The target is a putative PIN domain from Thermodesulfovibrio. The binding site combines helical surfaces, including F16, F31, V32, I69 and F73, with a loop running from T34 to G36 and the strand residues I37 and F38.

Target sequence: MNENFYLLDTSFIVAFLSSKDVHHKRALELFVQTEGIFASNFLVFQETVTVICRRAREQNMLSSNLFRIINDFFNTIMIINEIPPREEILKIMENSQFLLSFTDASLIYYSGKLKAEILTFDNNLLSIK

The starting design is a 91-residue minibinder that meets this site mainly through its first helix, with support from its second.

Starting sequence: MLSKEEIKKLKIKSRVKRVERALKVLEEEFEEVIKESKNNGDGGFEELKEFMEEFEELMEIAEKVVPKFSPEVFKKVQELIKELEELLDKQ

All structures and binding outcomes here are computer predictions, not measurements. Each candidate adds substitutions to the template, the best design so far, and is compared with it. Substitutions always refer to the binder.

Q: What do S14K and E54D do to the starting design?

A: Binder S14 hydrogen-bonds to the backbone of target G36, and binder E54 rests against target K25. The candidate is a poorer predicted binder and is dropped. D54 forms a salt bridge with target K25, but K14 only grazes the target, and binder R15 loses its backbone hydrogen bonds. A long lysine may fit badly where serine reached the loop, though the substitutions are not tested separately.

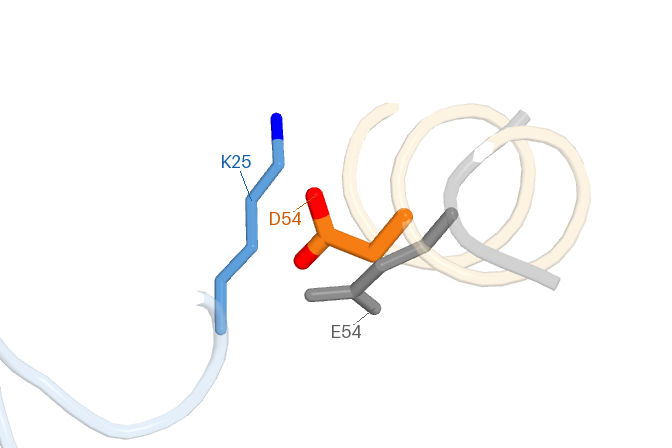
E54D beside target K25, with the old side chain in gray, the new one in orange and target residues in blue. Dashes in these pictures mark polar contacts in a single prediction; the text counts only contacts that most of the models share.

Q: How do A22Q and E54R fare?

A: Binder A22 lightly brushes target F16, L28 and V32, while binder E54 lies against target K25. The pair is predicted to impair binding severely and is discarded. No reliable pose emerges, so there are no contacts to read. Glutamine could crowd a hydrophobic patch, or arginine could repel the target's lysine.

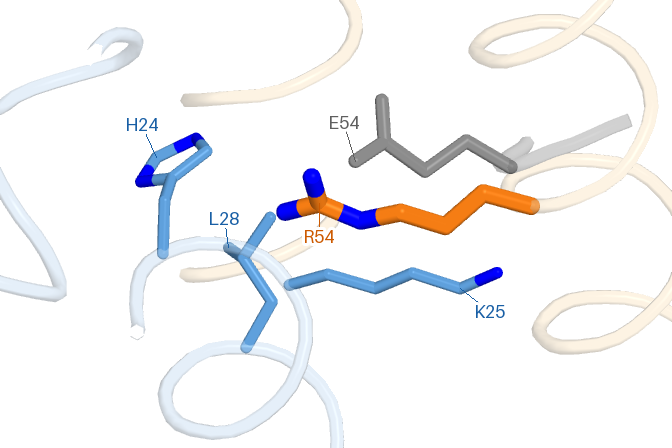
E54R laid onto the template's pose, with target H24, K25 and L28.

Q: What about I12K with E57F?

A: Binder I12 has no consistent contact. Binder E57 makes a salt bridge with target K25 but also sits near the like charge of target E29. This candidate is a better predicted binder and becomes the template. F57 lies against target E29 and Q33, K12 stays out of the interface, and binder L26 picks up target L28. Trading charge repulsion for aromatic packing is a plausible reason, although K12 may contribute.

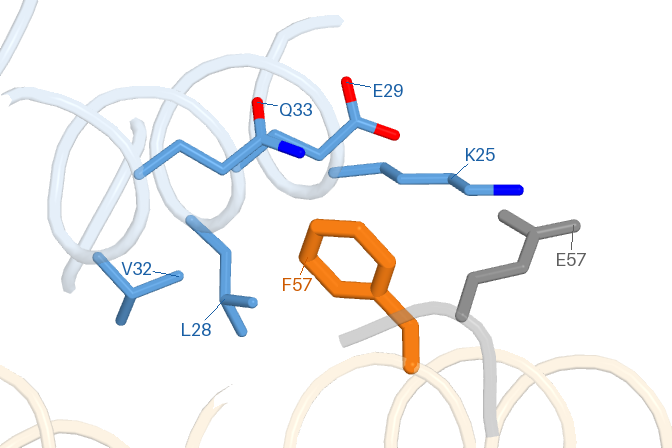
E57F among target K25, L28, E29, V32 and Q33.

Q: What follows from I7Q and K11Y?

A: Binder I7 touches target N4, while binder K11 hydrogen-bonds to that residue and leans on target G36 and I37. The substitutions are expected to reduce affinity, so the template stands. Q7 only skims target E3, and Y11 settles against target E35 and G36. Losing the hold on target N4 and I37 may account for the decline.

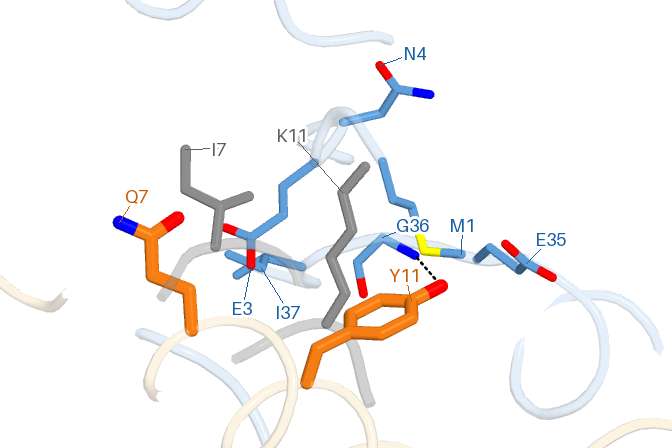
K11Y and I7Q near target E3, N4, E35, G36 and I37.

Q: What happens when R15N, E32M and E36D are combined?

A: Binder R15 hydrogen-bonds to the backbone of target V32 and Q33 and forms a salt bridge with target E35. Binder E32 grazes target S19 and K20, and binder E36 pairs with the charge of that lysine. The combination is computed to be strongly unfavorable and is set aside. The pose shifts, N15 hardly reaches the target, and M32 and D36 make no lasting contact. Asparagine probably lacks the length and charge to replace arginine, but any of the substitutions could matter.

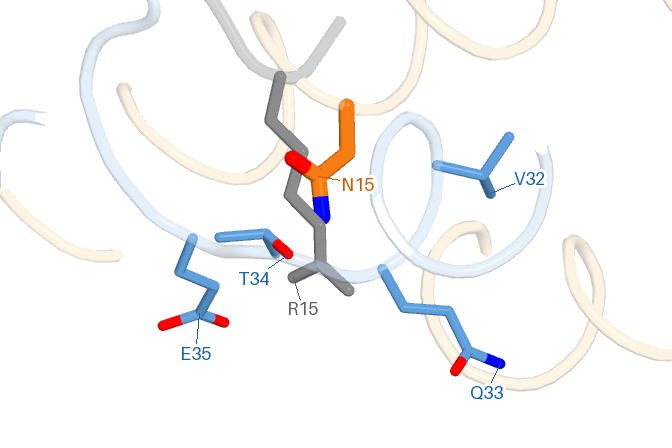
R15N beside target V32, Q33, T34 and E35.

Q: What does R21M do on its own?

A: Binder R21 lies against target F16 and F31 and makes a salt bridge with target D72. Predicted binding is essentially unchanged, and the template keeps arginine. M21 retains these neighbors and adds target I69 and F73, while binder K24 takes over the salt bridge. Those gains may offset what is lost, including backbone hydrogen bonds from binder S14 and R15.

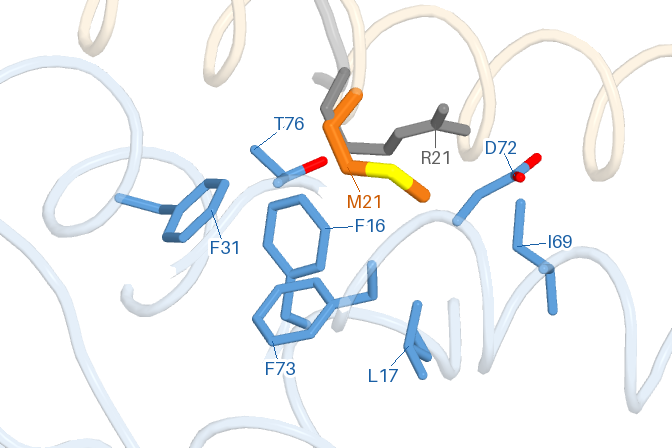
R21M among target F16, F31, I69, D72 and F73.

Q: How does the set K11Y, R18W and V19M perform?

A: Binder K11 contacts target N4, G36 and I37, and binder V19 touches target V32. Binder R18 hydrogen-bonds to the backbone of target F31, T34 and G36 while resting on target F31 and F38. The candidate is a far poorer predicted binder and goes no further. The model cannot place it with confidence. Tryptophan is unlikely to reproduce arginine's hydrogen bonds, though the added bulk at any of these positions could be responsible.

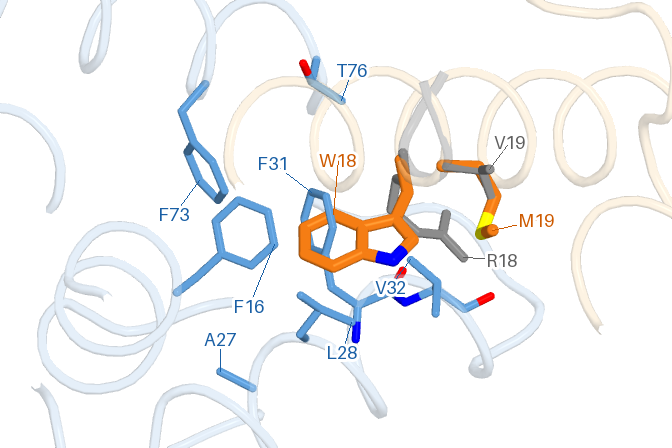
R18W and V19M laid onto the template's pose, with target F16, L28, F31, V32 and T76.

Q: And R18Y alone?

A: Here the only residue replaced is binder R18, with its bonds to the backbone of target F31, T34 and G36. The substitution is predicted to weaken binding drastically and is rejected. Again no dependable pose is found, and this time position 18 alone is responsible. Arginine's guanidinium group can donate hydrogen bonds to several backbone carbonyls at once, which probably explains why neither aromatic residue stands in for it.

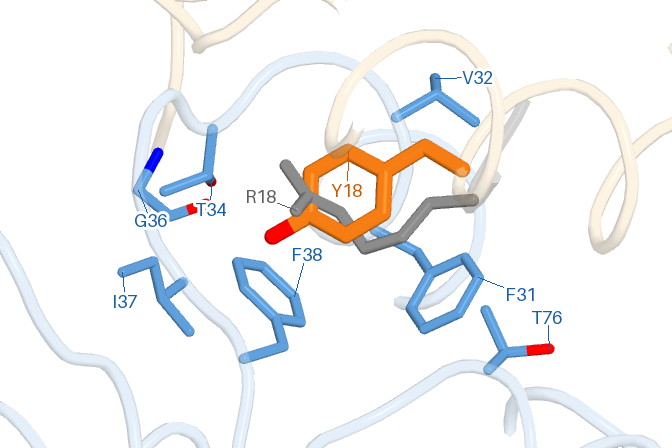
R18Y laid onto the template's pose, with target F31, T34, G36 and F38.

Q: What comes of pairing S14K with E32A?

A: Binder S14 bonds to the backbone of target G36, and binder E32 has only glancing contact with target S19 and K20. This pair is expected to reduce affinity sharply, leaving the template as it is. K14 merely brushes target I37, A32 makes no regular contact, and binder K17 lets go of target N75 and T76. Both candidates carrying S14K lose the serine's hydrogen bond and decline, which suggests that a small polar residue suits this spot.

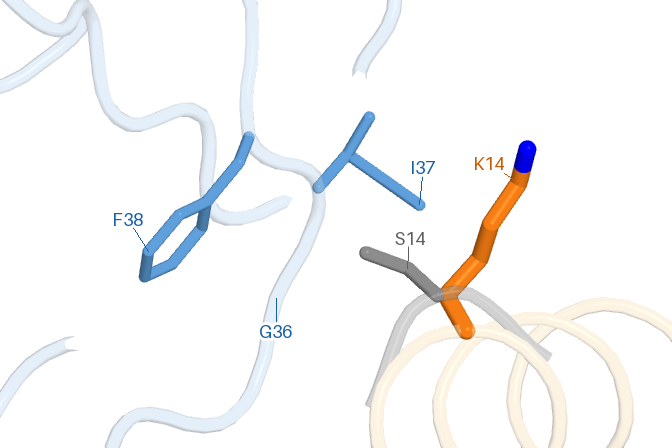
S14K beside target G36, I37 and F38.

Q: What is the effect of V25Y?

A: Binder V25 touches target F16. The substitution is predicted to strengthen binding and joins the template. Y25 reaches target F16, L17 and I69 and hydrogen-bonds to the backbone of target I69 and F73. Binder R21 gives up target F16 and F31 and engages target T76. Tyrosine appears to fill hydrophobic space beyond valine's reach while finding polar partners for its hydroxyl.

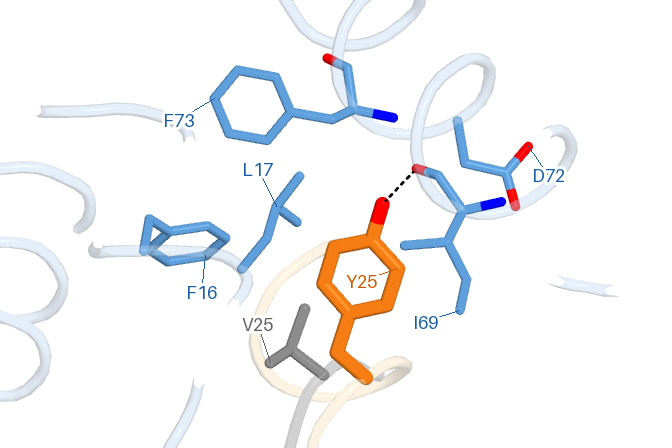
V25Y among target F16, L17, I69, D72 and F73.

Q: Where do E28H, E36P and E47P lead?

A: Binder E28 and E47 form salt bridges with target R68 and K20, respectively, and binder E36 has no stable contact in this template. The trio is computed to be favorable, and all three are carried forward. H28 nestles against target N65 and I69, and binder R15 regains a hydrogen bond to the backbone of target Q33. Neither proline keeps a contact with the target. The histidine's packing may help, but so might an effect of the prolines on the binder's shape.

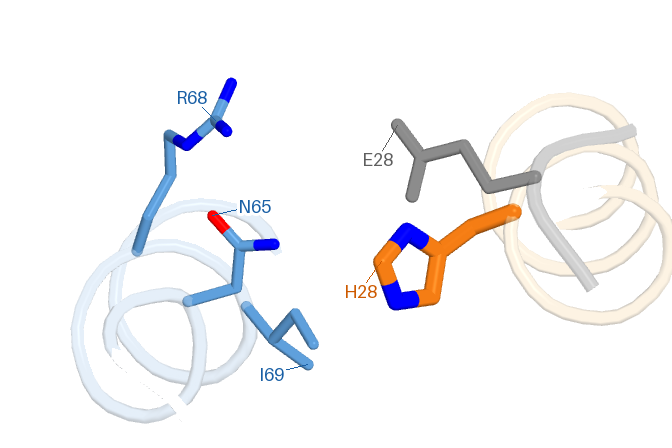
E28H beside target N65, R68 and I69.

Q: What do K11I, R15Q and I61N do together?

A: Binder K11 rests on target G36 and I37, binder R15 grips target V32, Q33 and E35, and binder I61 touches target V32. The candidate is predicted to impair binding greatly and is not kept. I11 contacts target N4, E35 and G36, and N61 hydrogen-bonds to target Q33. Q15 still touches target E35, but without the salt bridge or backbone bonds, and binder Y25 loses its own backbone bonds. Weaker anchoring at both positions is a likely cause.

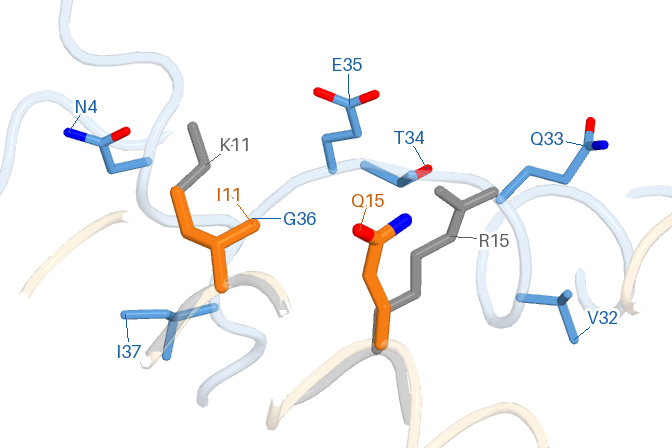
K11I and R15Q near target N4, V32, Q33, E35, G36 and I37.

Q: What does H28I change?

A: Binder H28 sits against target N65 and I69. With isoleucine there, the design is a poorer predicted binder, so histidine stays. I28 holds no persistent contact, and new hydrogen bonds from binder K17 and E32 evidently do not compensate. A flat, polar ring may suit this partly polar surface better than a branched hydrocarbon.

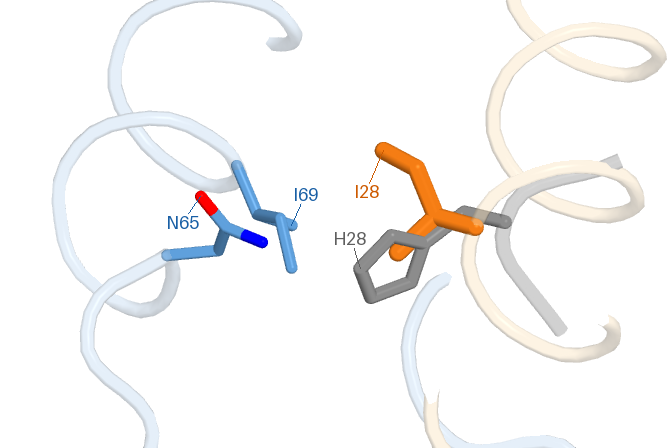
H28I beside target N65 and I69.

Q: How do K11I, R21F and G41D turn out?

A: Binder K11 touches target G36 and I37, binder R21 bonds to target D72 and T76, and binder G41 lies in a loop without regular target contact. The set is computed to be unfavorable and is left behind. I11 adds target N4 and E35, D41 stays clear, and F21 spreads across target F16, L17, D72, F73 and T76. However, arginine's polar bonds are gone, as are the backbone bonds of binder Y25. The new ring may compete with that tyrosine for space, though R21F is not tested alone.

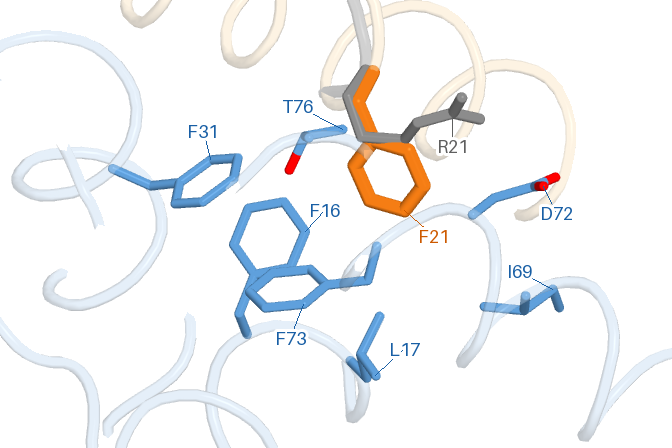
R21F among target F16, L17, D72, F73 and T76.

Q: What happens with E29R?

A: Binder E29 hydrogen-bonds to target S19. Reversing its charge is predicted to weaken binding substantially, and glutamate is retained. R29 touches target S19 without that bond, and farther away binder R15 and F57 lose contacts with target V32. This spot may need a hydrogen-bond acceptor or a negative charge, although the local change does not fully explain so large a drop.

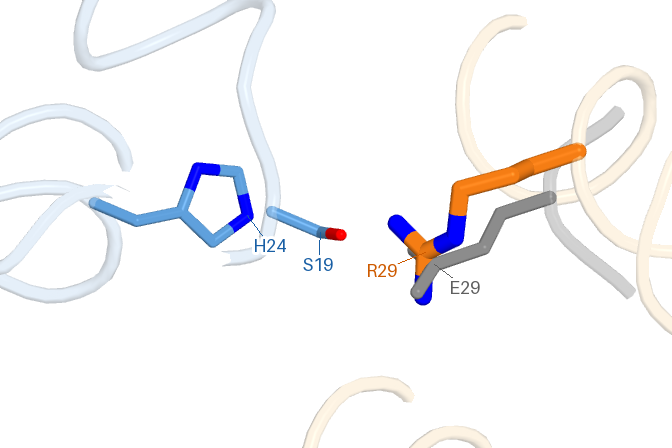
E29R beside target S19 and H24.

Q: What is the result of I7E with R15Q?

A: Binder I7 only grazes target N4, while binder R15 bonds to the backbone of target V32 and Q33 and to the charge of target E35. The pair is expected to reduce affinity considerably and is not adopted. E7 makes no sustained contact. Q15 keeps the backbone bonds but loses target E35, and binder S14 loses its bond to target G36. Every replacement of R15 removes the salt bridge and accompanies a large decline, so its charge probably matters, though other substitutions are always present.

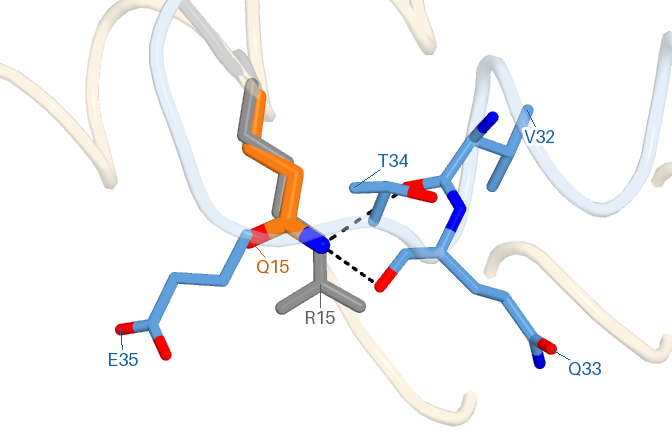
R15Q beside target V32, Q33, T34 and E35.

The best design overall carries I12K, V25Y, E28H, E36P, E47P and E57F. It is a far better predicted binder than the start, and its interface is modelled with confidence.

Final sequence: MLSKEEIKKLKKKSRVKRVERALKYLEHEFEEVIKPSKNNGDGGFEPLKEFMEEFEFLMEIAEKVVPKFSPEVFKKVQELIKELEELLDKQ

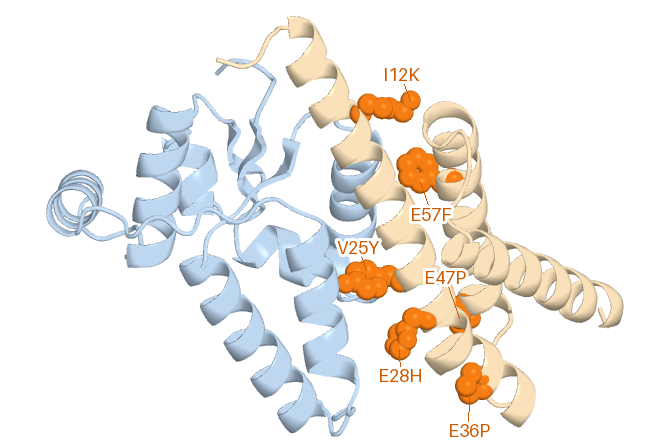
The final complex, with the target in pale blue, the binder in pale orange and side chains that differ from the start as orange spheres.

The predictions favor a first helix that hydrogen-bonds to the target's backbone from F31 to G36. Arginine at binder position 18 has the clearest support, with arginine at 15 and a small serine at 14 also appearing valuable. Farther along, they favor tyrosine at 25 for the hydrophobic patch around target F16 and I69, histidine over isoleucine at 28, and glutamate at 29 facing target S19. Position 21 is more flexible, accepting methionine before Y25 is introduced. On the second helix, the favored design sets binder F57, L58 and I61 against the surface around target V32.

The predictions argue against an aromatic residue at binder position 18 or arginine at 29 and, less directly, against lysine at 14 or a neutral amide at 15. Added packing tends not to improve predicted binding when it comes at the cost of hydrogen bonds to the target's backbone.